The difficulty with this site is that it offers mostly charge. The target is an acyl carrier protein from an unclassified Streptomyces, and its largely helical surface mixes acidic and basic side chains with only small hydrophobic patches. A binder has to cover those patches while finding partners for the charges it takes out of water. All structures and binding outcomes here are computational predictions, and none comes from an assay.

Target sequence: MWDERFEYVLRGSLPYPDVDVEFRTDTDLRDLGLDSLGVVDLLAELEKIYRVNCMDLVLDAENLTRVGDLWQVVRRSREKQRDAAA

Starting antibody Fv: VH: QVQLQQSGPELVRPGASVKISCKASGYTSTEIEFNWVKQRPGQGLEWIGWIFLDDGLTKYNEKFKGKATLTVDKSSSTAFMQLSSLTSEDSAVYFCATSFVGTMDYWGQGTTVTVSS VL: DIVMTQAAFSNPVTLGTSASISCRSSKSLLYRSGKIFLYWYLQRPGQSPQLLIYRASNRFSGVPDRFSGSGSGTDFALRISRVEAEDVGVYYCGQNLEDPYTFGTGTKLELK

Numbering is sequential along each chain. Antibody residues carry VH or VL, and unprefixed residues belong to the target. Each mutant is made from, and compared with, the working design, meaning the best so far.

## Mutant 1: VH 100

VH F100Y, in CDR-H3, is predicted to bind worse. The phenylalanine rests against E4, R5 and Y8, whereas the tyrosine mutant cannot be placed reliably. The added hydroxyl may be hard to accommodate there, and phenylalanine stays.

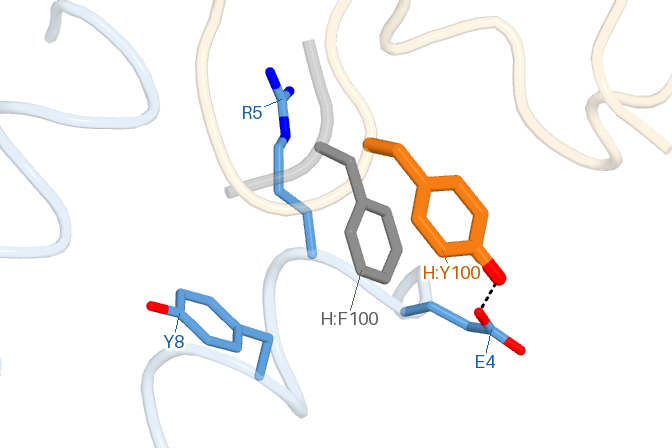
VH F100Y beside target E4, R5 and Y8, with the old side chain gray, the new one orange and target residues blue. These views use one predicted model apiece and draw its polar contacts as dashes; the discussion ignores those that don't recur across predictions.

## Mutant 2: VH 35 and 100, VL 96

With VH N35S, VH F100D and VL N96E, predicted affinity decreases sharply. Originally VH N35 grazes R51, and VL N96 makes a backbone hydrogen bond to K48. The discarded mutant has no dependable binding geometry, but replacing a ring with a negative charge beside E4 is a plausible liability.

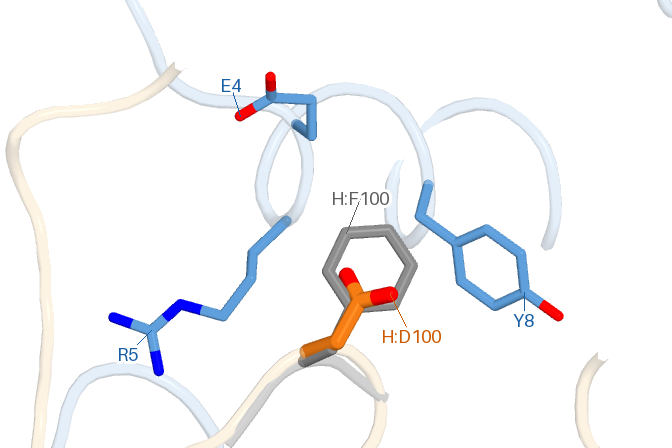
VH F100D, overlaid on the earlier design's pose, with target E4, R5 and Y8.

## Mutant 3: VH 102

VH G102Q, in CDR-H3, is predicted to boost binding. Glycine makes no lasting contact, while glutamine hydrogen-bonds to K48 and the backbone of K48 and I49, and lies against I49 and R51. Its neutral amide probably helps by reaching unused polar partners. Elsewhere VH E31 gains a salt bridge to R5, and VH S99 loses its hydrogen bond there. The mutation joins the working design.

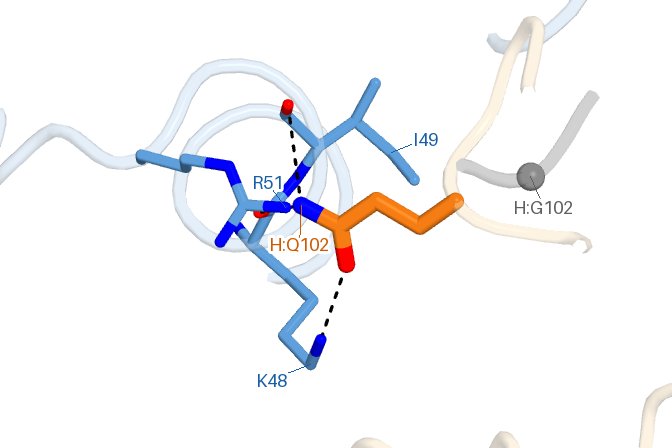
VH G102Q with target K48, I49 and R51.

## Mutant 4: VL 32

VL R32S, in CDR-L1, leaves predicted affinity about the same. Arginine touches A44 and pairs with E47, while serine only skims D41 and A44. That salt bridge seems to add little, as is common when water competes for the charges. The working design is unchanged.

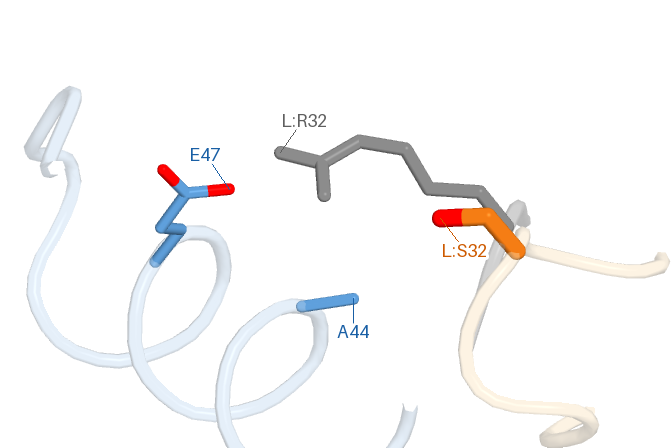
VL R32S with target A44 and E47.

## Mutant 5: VL 31

VL Y31F is predicted to bind more tightly. The CDR-L1 ring gives up its hydrogen bond to the A44 backbone but now contacts E45 as well as A44 and K48, and VL R32 switches from E47 to D41. Without the hydroxyl, the ring may settle better against the helix's aliphatic atoms. This mutation is carried forward.

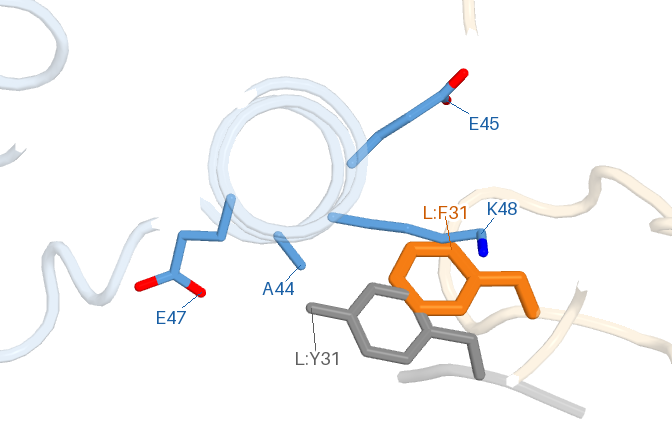
VL Y31F with target A44, E45, E47 and K48.

## Mutant 6: VH 54, VL 31 and 55

The combination of VH D54H, VL F31W and VL R55F comes out far behind in the prediction. Tryptophan hydrogen-bonds to the A44 backbone but loses the packing against A44 and E45. VH 54 has no lasting contact before or after, and VL 55 only marginal ones. An oversized ring or the loss of positive charge near E45 could contribute, and the set is dropped.

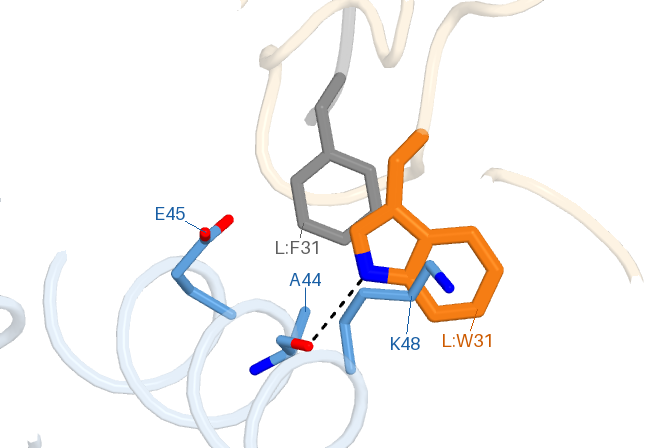
VL F31W with target A44, E45 and K48.

## Mutant 7: VH 31 and 100, VL 99

Together, VH E31P, VH F100W and VL D99E are predicted to diminish binding greatly. Proline forfeits the R5 salt bridge, and tryptophan trades the packing across E4, R5 and Y8 for a hydrogen bond to E4. VH V101 and VH Q102 also lose contacts, suggesting a disturbed CDR-H3. VL E99 gains a salt bridge to R51, but none of these mutations is kept.

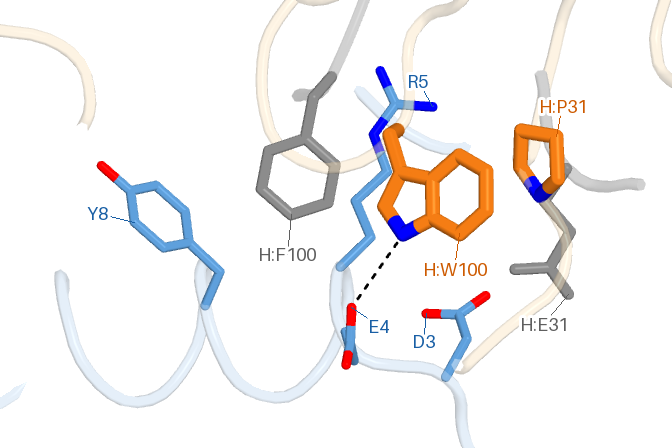
VH F100W and VH E31P with target D3, E4, R5 and Y8.

## Mutant 8: VH 31

VH E31T, in CDR-H1, is predicted to bind more weakly. Glutamate sits near the like-charged D3 but pairs with R5, while threonine simply touches both. In this setting the salt bridge apparently outweighs the repulsion, so glutamate stays.

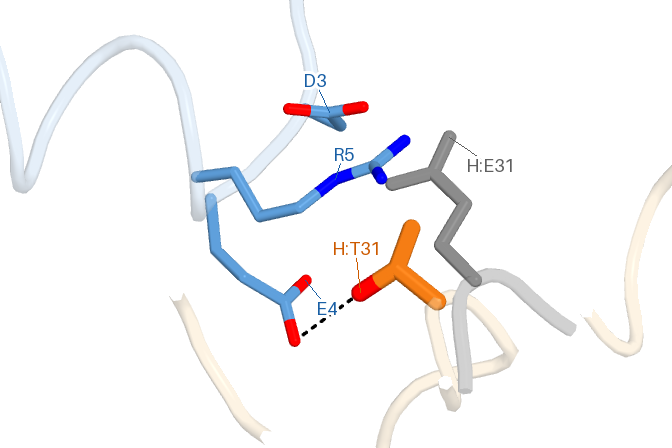
VH E31T with target D3, E4 and R5.

## Mutant 9: VH 52

VH F52Q, in CDR-H2, comes out about level in the prediction. The ring's contact with R51 mostly disappears, and nearby charges change partners: VH D54 pairs with R78 and R82, and VH E31 gains R78 as VH D55 loses it. These effects may cancel, and the working design stands.

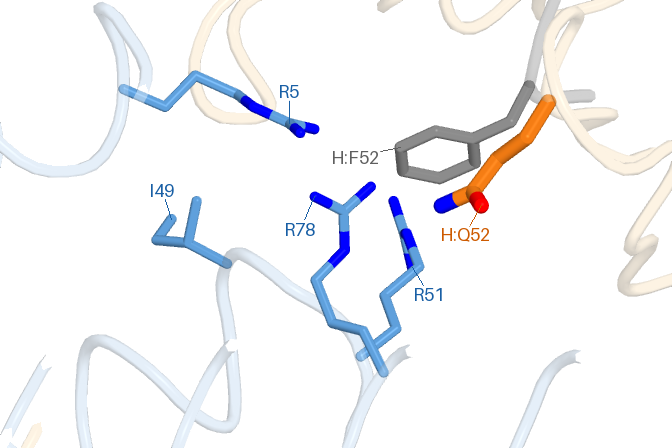
VH F52Q with target R5, I49, R51 and R78.

## Mutant 10: VL 96, 99 and 101

The CDR-L3 mutant VL N96R, VL D99Y and VL Y101H is predicted to bind far worse. In the working design this loop hydrogen-bonds to K48 and R51, while the mutant's placement is too uncertain to interpret. Adding a base and removing an acid beside these positive residues is probably unfavorable, and the original loop is retained.

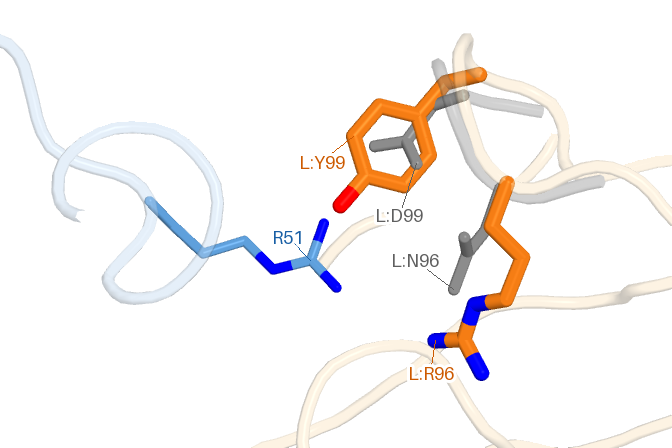
VL N96R and VL D99Y, overlaid on the earlier design's pose, with target R51.

## Mutant 11: VL 31 to 33

VL F31V, VL R32S and VL S33L bring a large decrease in predicted affinity. They remove the ring over the helix, the D41 salt bridge and the hydroxyl that bonds to E45. No reliable complex emerges, and the set is rejected. Since VL R32S alone is neutral in mutant 4, the other mutations are likelier causes.

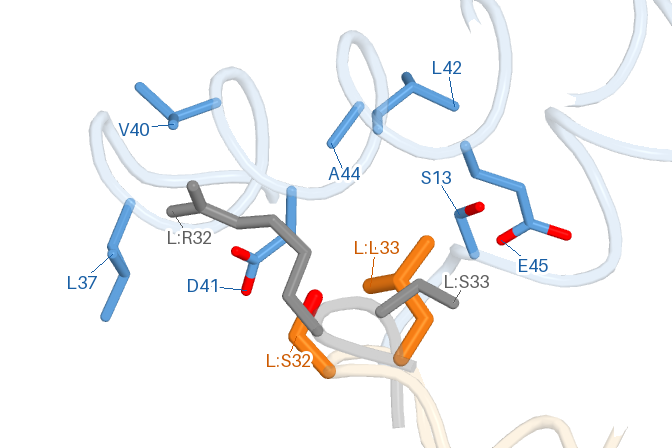
VL S33L and VL R32S with target residues including D41, A44 and E45.

## Mutant 12: VL 54, 55 and 97

With VL Y54L in the framework, VL R55V and VL L97F, the antibody is predicted to bind much more weakly. VL 97 loses its backbone hydrogen bond to K48, VL 55 loses its faint contacts, and VL 54 still just brushes Y8. These modest changes do not fully explain so large a drop. Nothing is carried forward.

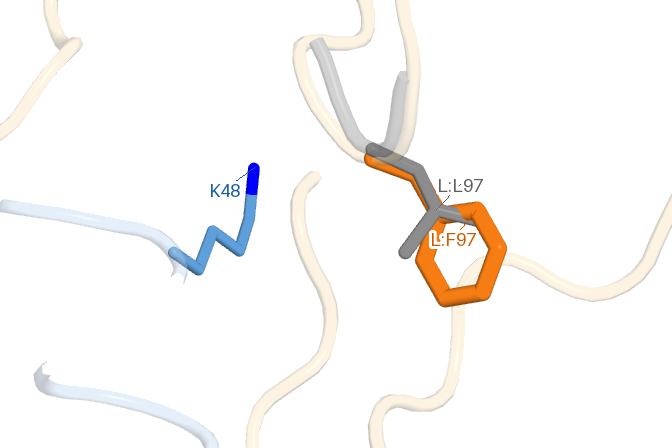
VL L97F with target K48.

## Mutant 13: VH 31, 52 and 55

Combining VH E31T, VH F52Q and VH D55T increases predicted affinity. VH T31 lies against D3, E4 and R5 and, like VH S29, now hydrogen-bonds to E4. VH Q52 and VH T55 make only light contacts. The salt bridges from VH E31 to R5 and VH D55 to R78 vanish, but VH D54 takes over both arginines.

That compensation may explain why a threonine that is unfavorable alone fits here, although VH D55T is never tested separately. The whole set enters the working design.

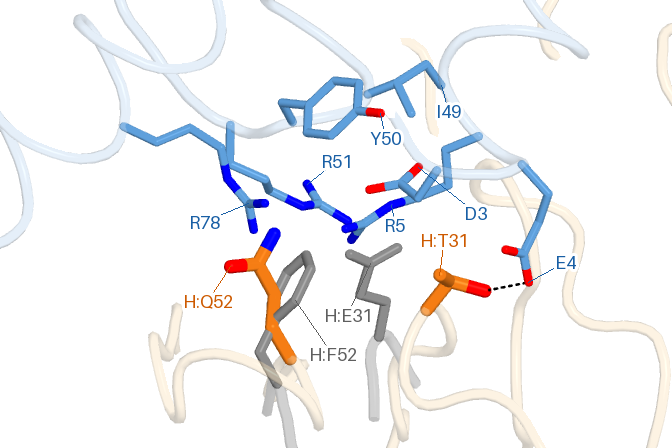
VH E31T and VH F52Q with target residues including E4, R5, R51 and R78.

## Mutant 14: VH 57 and 101, VL 97

VH L57F, VH V101F and VL L97F fall far behind in the prediction. VH F57 gains contact with Q81 and R82, and VL F97 keeps the backbone bond to K48. VH F101, however, leaves I49 and covers E4, R5 and Y8, while VH F100 loses R5 and Y8 and VH Q102 loses the K48 backbone. The adjacent rings may be competing for one patch, and the set is discarded.

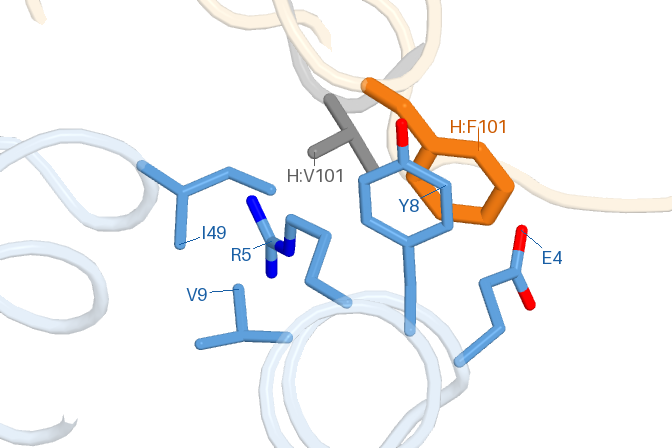
VH V101F with target E4, R5, Y8, V9 and I49.

## Mutant 15: VH 50, VL 32 and 60

The mutant carrying VH W50V, VL R32S and VL F60H is predicted to bind better. Valine largely gives up tryptophan's contact with R51, and VH Q102 also lets go of that arginine. VH L57 now rests against it, and VH Q52 hydrogen-bonds to R78. VL 32 loses the D41 salt bridge, and VL 60 has no persistent contact either way. Less bulk may let CDR-H2 fit more closely, but no single mutation can be credited. All are kept.

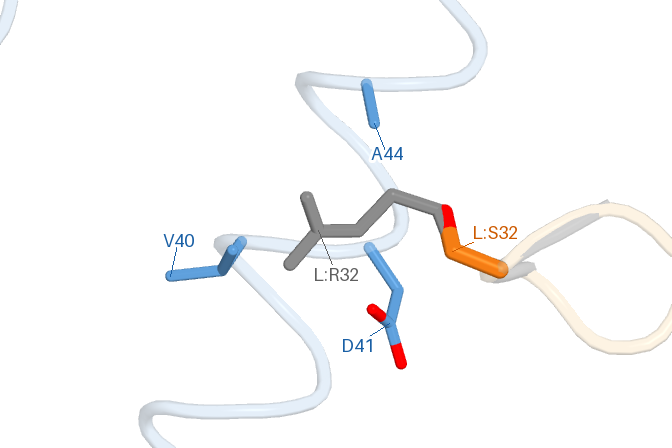
VL R32S with target V40, D41 and A44.

## The resulting design

Mutant 15 is the overall best and is predicted to bind far more tightly than the start. It carries VH E31T, VH W50V, VH F52Q, VH D55T and VH G102Q, plus VL Y31F, VL R32S and VL F60H.

Final sequence: VH: QVQLQQSGPELVRPGASVKISCKASGYTSTTIEFNWVKQRPGQGLEWIGVIQLDTGLTKYNEKFKGKATLTVDKSSSTAFMQLSSLTSEDSAVYFCATSFVQTMDYWGQGTTVTVSS VL: DIVMTQAAFSNPVTLGTSASISCRSSKSLLFSSGKIFLYWYLQRPGQSPQLLIYRASNRHSGVPDRFSGSGSGTDFALRISRVEAEDVGVYYCGQNLEDPYTFGTGTKLELK

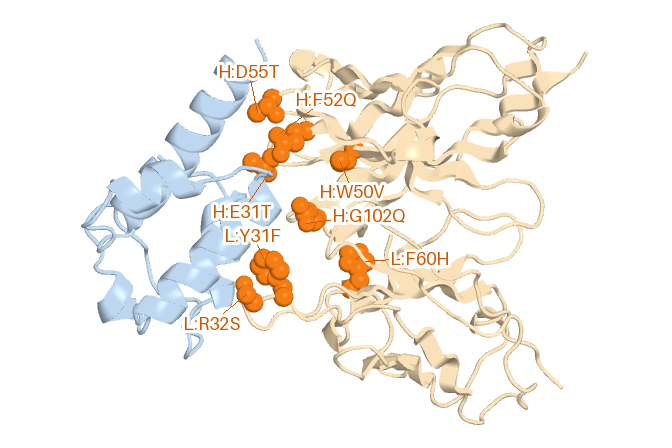
The final complex, with the target pale blue, the antibody pale orange and side chains that differ from the start as orange spheres.

## What this target wants

The predictions favor plain phenyl rings at VH 100, over E4, R5 and Y8, and at VL 31, over A44, E45 and K48. In CDR-H3 they also favor a compact valine at VH 101 and a glutamine at VH 102 that reaches K48 and its backbone.

Around this core, the favored design gives the charges partners. VH D54 meets R5 and R78, while VH E33, VL D99 and VL Y101 hold R51. VL S33, VL K35 and VL R55 engage E45, and the small polar VH S29 and VH T31 bond to E4. The salt bridge from VL 32 appears dispensable.

The predictions argue against adding a hydroxyl to either ring, or removing R5's acidic partner without a replacement. With less certainty, because the mutations come in groups, they also disfavor tryptophan at either ring position, an acid at VH 100, extra bulk at VH 101 and a more positive CDR-L3 facing K48 and R51.